The target is a quercetin dioxygenase-like cupin family protein from Actinomycetes: MDIELVTAADGELIDNGLLQIRIIEDGSNTGHRLGITEVRLGPAAAGPPQHLHRSHEETFYVVSGRVRFTSGQRHADLTAGGLVTAPIGVPHTFANPDTERGAVLLVTYTPDRYIGYFRDMARLDCGVDGLHESAYLELMSRYDTEPFPPR

The starting binder is a nanobody: QVQLQESGGGLVQAGGSLRLSCAASEHSLDINVVGWFRQAPGKEREFVAAIRLWLGKTYYADSVKGRFTISRDNAKRTQYLQMSSLKPEDTAVYYCAAGETYFPSRLKGGSSYWGQGTQVTVSS

Predicted complex (target, then binder):
């Protein structure tokens, strides 16, 4: 077993022009103990609706720019070198409050399973009549993830 | 209060193109989904396109898929609808919408913000 290399040009991309998630380590090289993504937020980009996870922890390291983190009603802006840990059960979200500059996060997942959420979300087919809340809630539930506040 | 303002409507020949824009007046709300609806005379308002701002999946009505493209500029609080290969059947008042909902399927609900509409007329 050798080291695994992923260059800046590699990785699995989920990109909508407003933001990009690059899956750098999907857990296949870590025995499913650790996943890693890079998240690029365009100017003023919103993150996810606030939520919490029941089966994994996340860390958010600010590589560049400014990122606003929210947990409940608490807010904090962090710049390069800052870190947020979202323990199991703790609500969180983030956004880029800067209207002129992008921001970059490195995000870790312990264990890796939640990486599959990004792949499944990218493939979610709601159709016109299928823009259904139930499909999104089912996907979240499959990955032990809940909206905050509870519905 | 947030107000949405559409622009870019008008008269166009069949086969032509238009770009609609919709700008929000202020940053006062957490918007998660934005989109476009349309209403032809004597018909119900129908879904055209939407985009979820987190992970950006786009959704299109079958009748416009491949011809229309929705996009968003978050810094300007503006969404766009690029319409191509227009047909007389596309004639309608086009409304933009923005919602705090987590879910694209709820965008047409009562909690969403709506513009006043812009007329698009496609002549043969």

Residues are numbered sequentially along each chain, not by an antibody scheme. All structures and binding effects here are computed, and none comes from an experiment.

The site includes the target's loops around Leu18, Pro48 and Leu131, and a helix bearing Glu133 and Tyr136. In the binder's CDR2 loop, Trp54 lies against target Leu19, Ile21, Gly47, Pro48 and Phe94, while Tyr59 meets target Cys126, Leu131 and Tyr136. In CDR3, Tyr102 touches target Pro49, Phe103 rests on the helix, and Arg106 sits near target Glu133 and Arg151. Each mutant is made from, and compared with, the best design so far, called the baseline.

## Mutant 1

As a result of Trp54Phe in CDR2 and Tyr102Trp in CDR3, predicted affinity is lost. The smaller ring at 54 keeps target Leu19, Gly47 and Pro48 but gives up Ile21 and Phe94, while Trp102 adds target Met140. Reduced hydrophobic coverage may outweigh that addition, although neither edit is tested alone. The starting design remains the baseline.

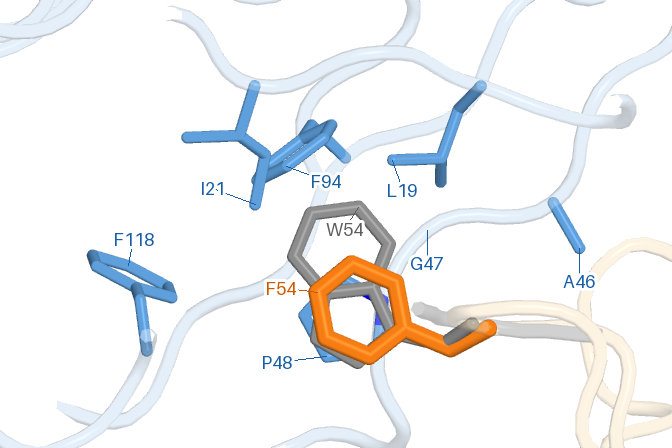
Trp54Phe, with the old side chain gray, the new one orange, and target residues including Leu19, Ile21 and Phe94 blue. Each close-up shows one of several predicted models, with close polar atoms joined by dashes; the text goes by what most predictions agree on, which may be fewer bonds.

## Mutant 2

The binder bearing Arg52Gln in CDR2 and Arg106Ser in CDR3 is predicted to engage the target about as tightly as the baseline does. Position 52 only grazes the target with either residue. Ser106 gives up a salt bridge to target Glu133 but also removes a positive charge near target Arg151, effects that may cancel. Neither edit is kept.

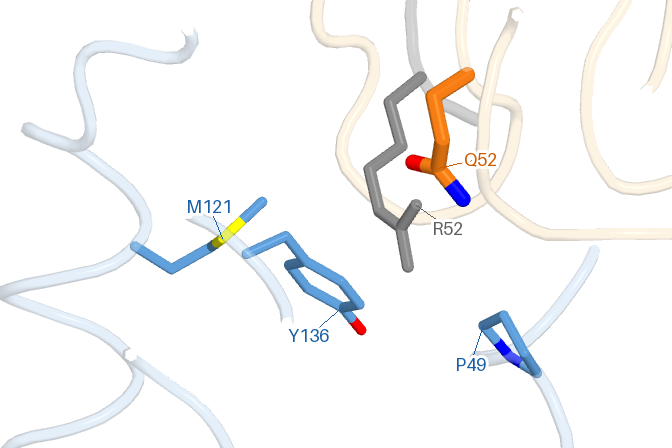
Arg52Gln beside target Pro49, Met121 and Tyr136.

## Mutant 3

Modelled affinity after Arg52Gln and Arg106Asp stands above that of the baseline. Asp106 forms a salt bridge with target Arg151, the pose shifts, and Gln52 hydrogen-bonds to target Tyr136. In CDR1, Asn32 gains a hydrogen bond to the backbone of target Gly47.

Only position 106 differs from the previous mutant, so the advantage traces to aspartate, probably because it attracts a charge that arginine repelled. Both edits enter the baseline.

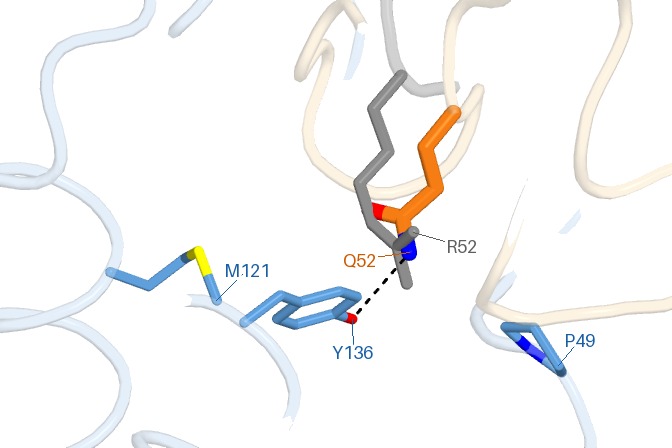
Arg52Gln with target Pro49, Met121 and Tyr136.

## Mutant 4

Leu53Met and Tyr59Asn, both in CDR2, render the binder far less potent in predicted binding. Position 53 still only brushes target Leu18. Tyr59 lay against target Leu131 and Glu133, whereas the shorter asparagine meets Gly130 in a shifted pose that breaks binder Asn32's hydrogen bond. The ring may have steadied that arrangement. Both edits are dropped.

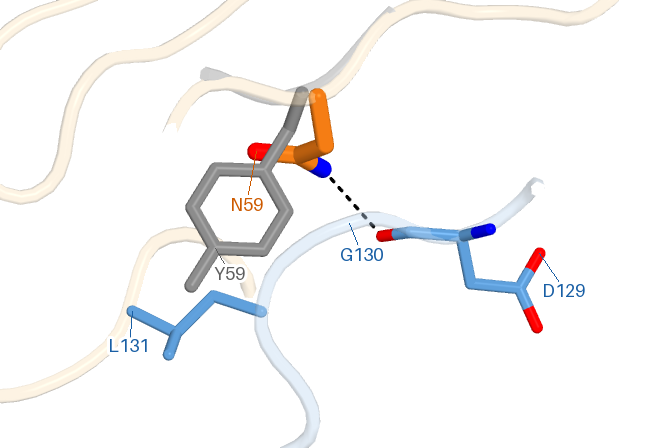
Tyr59Asn near target Asp129, Gly130 and Leu131, with the old binder laid onto the new pose.

## Mutant 5

With Leu29Trp in CDR1 and Tyr102Arg and Pro104Lys in CDR3, much predicted affinity is lost. Tyr102 hydrogen-bonded to target His51 and the Pro49 backbone, and nestled against Tyr136, Met140 and Pro147. Arginine trades this for contact with target Glu133 and a like charge near Arg151, plausibly a poor exchange. The pose also moves, Lys104 finds no stable partner, and Trp29 misses target Pro97. The baseline holds.

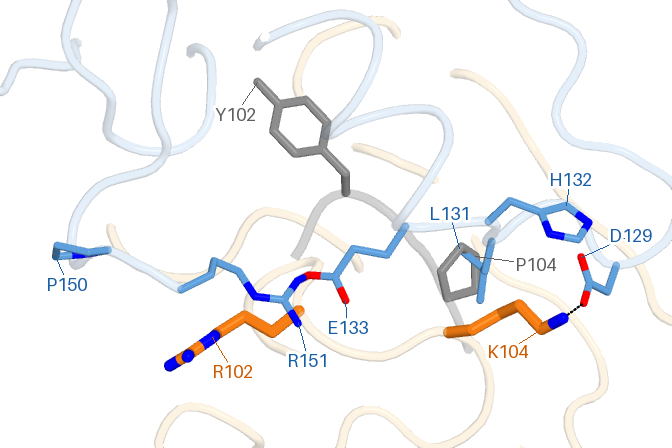
Tyr102Arg and Pro104Lys near target Glu133 and Arg151, with the old binder laid onto the new pose.

## Mutant 6

The binder bearing Trp54Ile and Leu55Asp in CDR2 is expected to engage the target far less tightly than the baseline does. It cannot be placed reliably, so there are no new contacts to read. Leu55 lay among target Leu19, Met121 and Tyr136, a largely nonpolar setting where a carboxylate could be costly to bury. The edits are discarded.

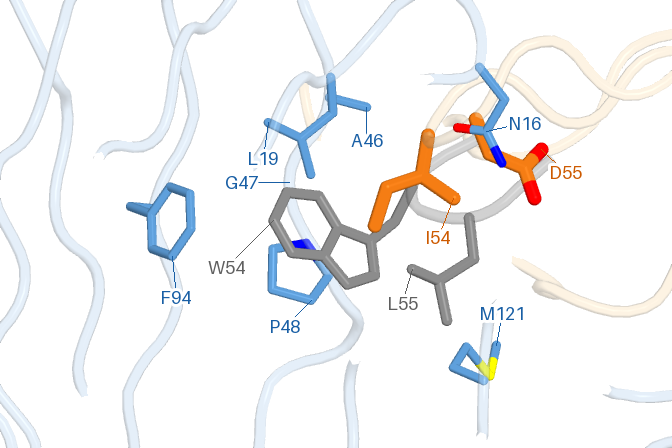
Trp54Ile and Leu55Asp with target Leu19, Pro48, Phe94 and Met121.

## Mutant 7

Computed affinity after Gly56Ile and Tyr59Lys in CDR2 stands roughly level with that of the baseline. Ile56 reaches target Asn16 and Leu18, and Lys59 replaces ring packing with a salt bridge to target Glu133. The pose shifts, however, and binder His27 and Asn32 lose contacts, perhaps offsetting the gains. The baseline is unchanged.

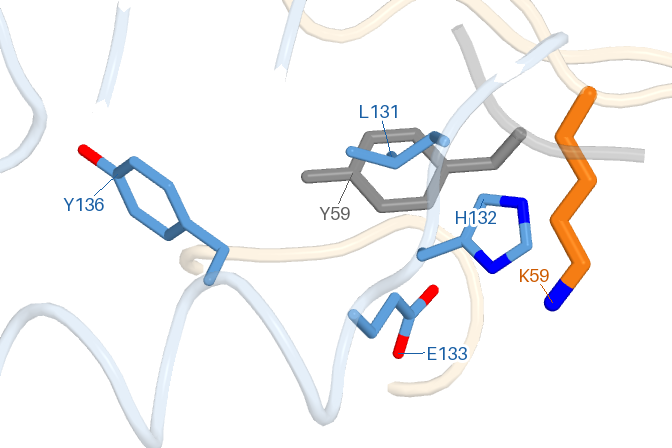
Tyr59Lys beside target Leu131, His132, Glu133 and Tyr136.

## Mutant 8

Gln52Phe and Trp54Ile in CDR2 leave the binder about equally potent in predicted binding. Ile54 loses target Phe94 but keeps Leu19, Gly47 and Pro48, and its backbone bonds to target Asn16. Phe52 covers target Pro49 and Tyr136, possibly compensating. Isoleucine is thus tolerable at 54 in this pairing, which casts suspicion on Asp55 in mutant 6. Neither edit is retained.

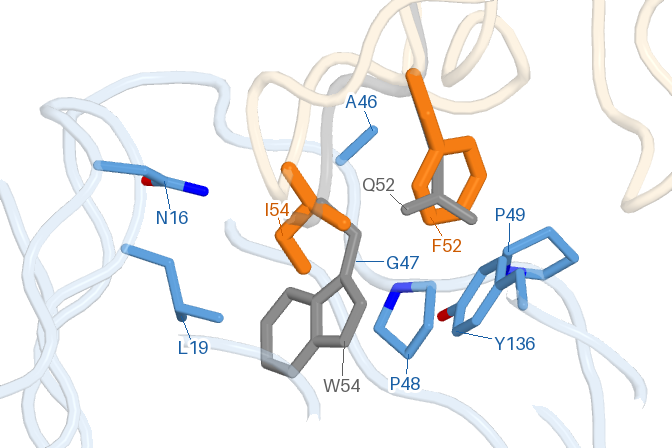
Trp54Ile and Gln52Phe among target Leu19, Pro48, Pro49 and Tyr136.

## Mutant 9

As a result of Ile51Thr, Leu55Gly and Lys57Ile in CDR2, predicted affinity is gained. Lys57 hydrogen-bonded to the backbone of target Met121 and Leu124; isoleucine instead fits against target Leu124, Cys126, Leu131 and Tyr136, a patch that seems suited to a branched hydrocarbon. Gly55 surrenders leucine's packing and Thr51 makes no lasting contact, while Trp54 gains a hydrogen bond to target Tyr117. The credit cannot be divided, and all three edits carry forward.

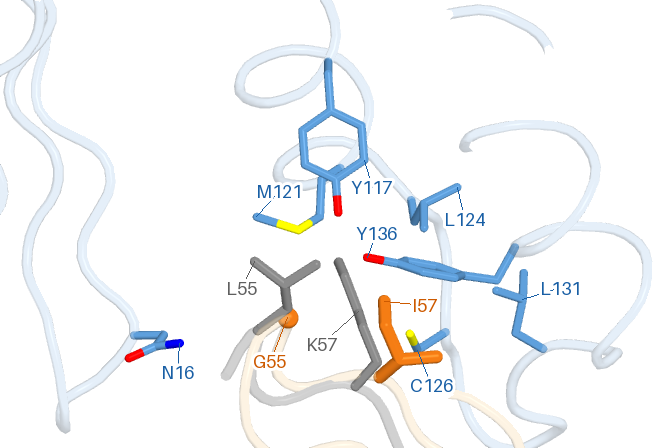
Lys57Ile and Leu55Gly with target Met121, Leu124, Cys126 and Leu131.

## Mutant 10

The binder bearing Tyr59Arg in CDR2 with Thr101Ser and Phe103Gln in CDR3 is modelled to engage the target far less tightly than the baseline does. Arg59 loses tyrosine's packing along target Leu131, His132 and Glu133. Gln103 keeps target Glu133 and Leu137 but loses Tyr136 and Arg151, while position 101 stays peripheral. Removing both rings may explain the shifted pose. The edits are set aside.

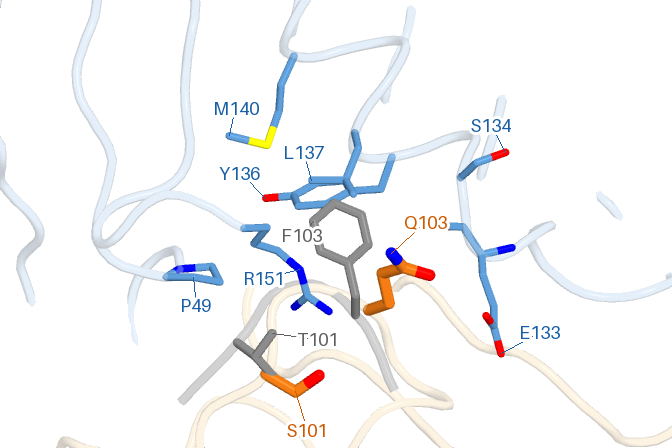
Phe103Gln and Thr101Ser near target Pro49, Glu133, Leu137 and Arg151.

## Mutant 11

Predicted affinity after Tyr59Arg, Thr101Ile and Pro104Glu stands far below that of the baseline. No dependable pose emerges, so contacts cannot explain the result. Pro104 in CDR3 rested on target Glu133, where glutamate might be repelled, and Arg59 is shared with the previous mutant, but neither is isolated. The baseline stays.

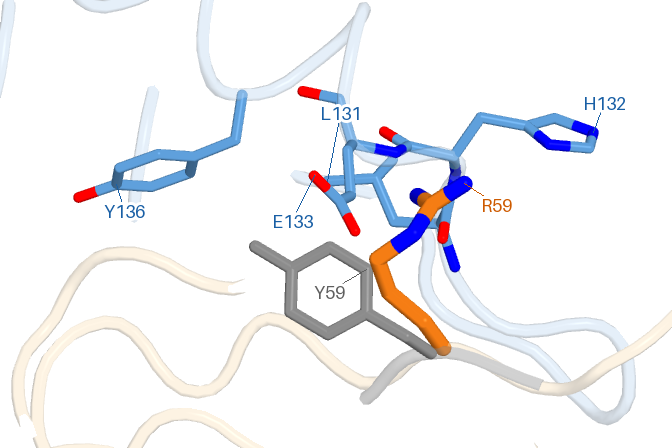
Tyr59Arg near target Leu131, His132 and Glu133, with the mutant laid onto the earlier design's pose.

## Mutant 12

Gly55Leu and Asp106Arg, which restore starting residues, render the binder far less potent in modelled binding. Again its placement is uncertain. Arginine removes the acidic partner of target Arg151 and may bring back repulsion. Leucine was present in earlier baselines, though it may fit differently now. Neither reversion is kept.

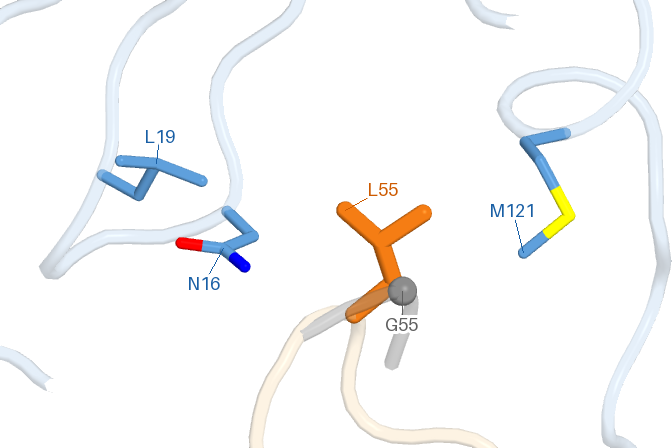
Gly55Leu beside target Asn16, Leu19 and Met121.

## Mutant 13

As a result of Gly55Asn in CDR2 and Ser105Asn in CDR3, predicted affinity rises. Asn55 settles against target Met121. Asn105 keeps a backbone hydrogen bond to target Glu133 but loses serine's side-chain bonds to Glu133 and Arg151.

Binder Leu53 and Trp54 now bond backbone to backbone with target Leu18. This pairing may outweigh Trp54's lost contacts with target Asn16, Phe94 and Tyr117, suggesting that edits can act through their neighbours. Both join the baseline.

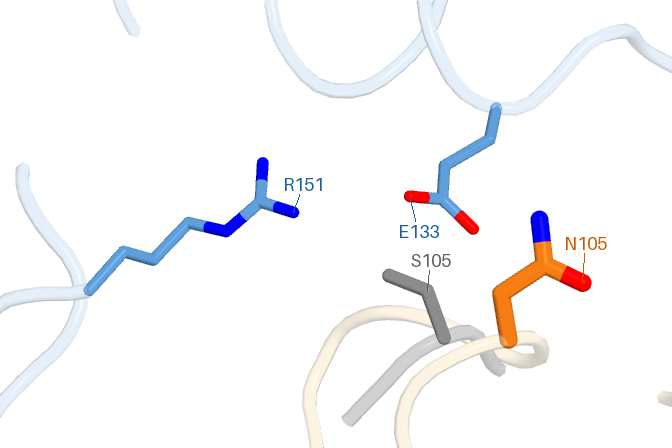
Ser105Asn with target Glu133 and Arg151.

## Mutant 14

The binder bearing Asn32Ile in CDR1 and Gly56Thr in CDR2 is predicted to engage the target less tightly than the baseline does. Ile32 still touches target Pro49, but its side chain cannot hydrogen-bond to Gly47. Thr56 only skims the surface, and nearby Trp54 loses its backbone bonds to target Leu18 and Leu19. Either loss could matter, and both edits are dropped.

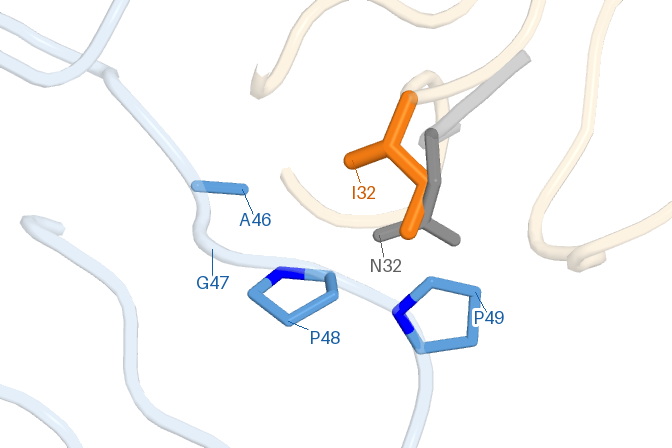
Asn32Ile beside target Gly47, Pro48 and Pro49.

## Mutant 15

Computed affinity after Trp54Ser and Ile57Phe in CDR2 stands far below that of the baseline. Serine retains only target Gly47 and Pro48, losing the backbone pairing and the packing against Leu19, Pro49 and Tyr136. Phe57 covers much the same patch as isoleucine, so the small, polar residue at 54 seems the likelier cause. The baseline is retained.

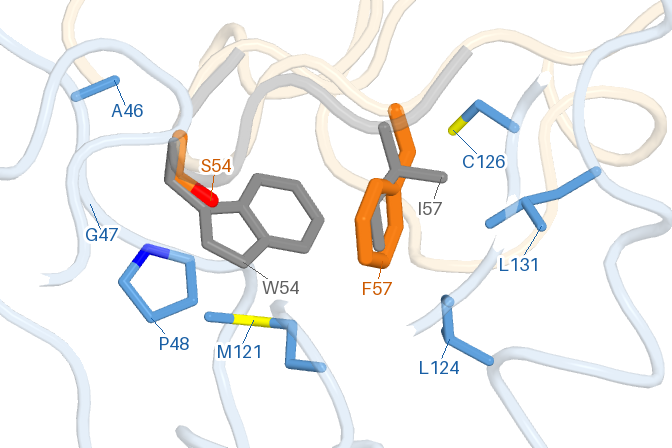
Trp54Ser and Ile57Phe with target Gly47, Pro48, Met121 and Leu131.

## Mutant 16

Ile57Thr in CDR2 and Asp106Thr in CDR3 render the binder neither clearly more nor less potent in predicted binding. Thr57 keeps only target Tyr136, though new contacts to that tyrosine from binder Asn55 and Phe103 may compensate. Asp106 hardly reaches target Arg151 in this baseline, so its charge probably matters less than before. Neither edit is adopted.

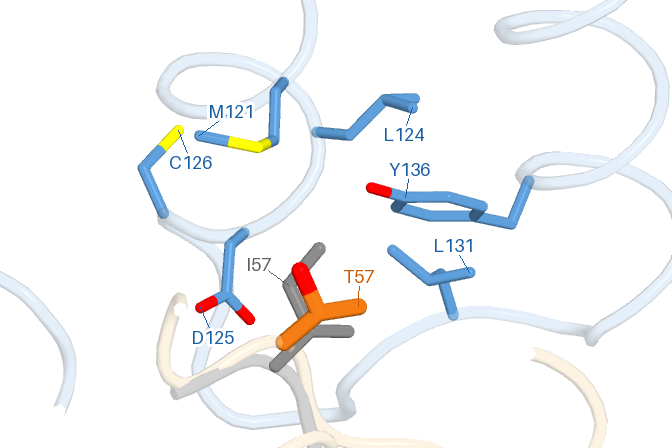
Ile57Thr among target Met121, Cys126, Leu131 and Tyr136.

## Mutant 17

As a result of Gln52Arg and Trp54Tyr in CDR2, much predicted affinity is lost. Arg52 still lies on target Tyr136. Tyr54 preserves the backbone pairing and hydrogen-bonds to target Tyr136, but no longer packs against it or Pro49. Binder Asn32 and Pro104 lose their holds on target Gly47 and Glu133, respectively. These modest changes only partly explain so large a drop. The edits are discarded.

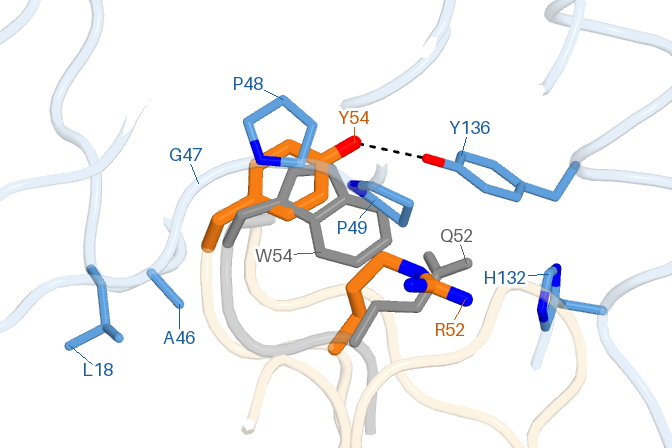
Trp54Tyr and Gln52Arg near target Leu18, Pro48, Pro49 and Tyr136.

## What the target favors

Mutant 13 is the best design overall, with predicted binding far stronger than at the start. It carries Ile51Thr, Arg52Gln, Leu55Asn, Lys57Ile, Ser105Asn and Arg106Asp.

Its sequence is: QVQLQESGGGLVQAGGSLRLSCAASEHSLDINVVGWFRQAPGKEREFVAATQLWNGITYYADSVKGRFTISRDNAKRTQYLQMSSLKPEDTAVYYCAAGETYFPNDLKGGSSYWGQGTQVTVSS

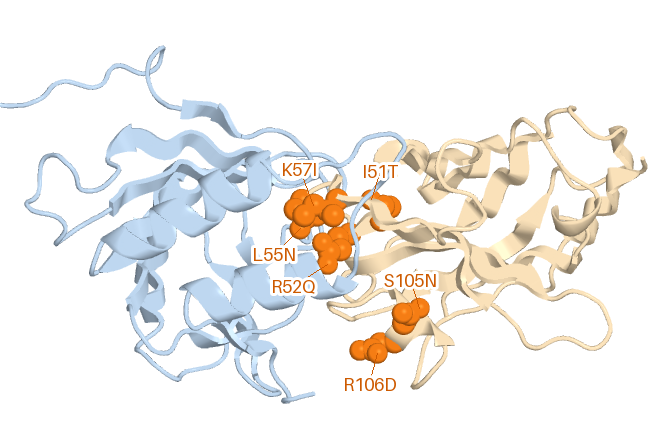
The final complex, with the target pale blue, the binder pale orange, and side chains that differ from the start as orange spheres.

The predictions favor an interface carried by CDR2 and CDR3, although combined edits leave most single-position preferences as inferences. In CDR2, they favor backbone pairing with target Leu18 and Leu19, and a large hydrophobic residue at 54 over target Gly47 to Pro49. Tryptophan serves there, with isoleucine comparable alongside Phe52. Neutral Gln52 and Asn55 suit target Tyr136 and Met121, Ile57 suits the patch around target Leu131, and Tyr59 spans target Leu131 to Glu133. Thr57 and Lys59 are tolerated in their respective pairings.

In CDR3, the predictions favor Tyr102 for both packing and hydrogen bonding at target Pro49 and His51, with Phe103 and Pro104 against the helix. Position 106 does best when acidic, or possibly neutral once its salt bridge fades. In CDR1, Asn32 supplies a hydrogen bond to target Gly47.

They disfavor combinations that put positive charge near target Arg151, introduce charge at binder positions 55 or 104, or replace the rings at 54, 59 and 103 with smaller polar side chains.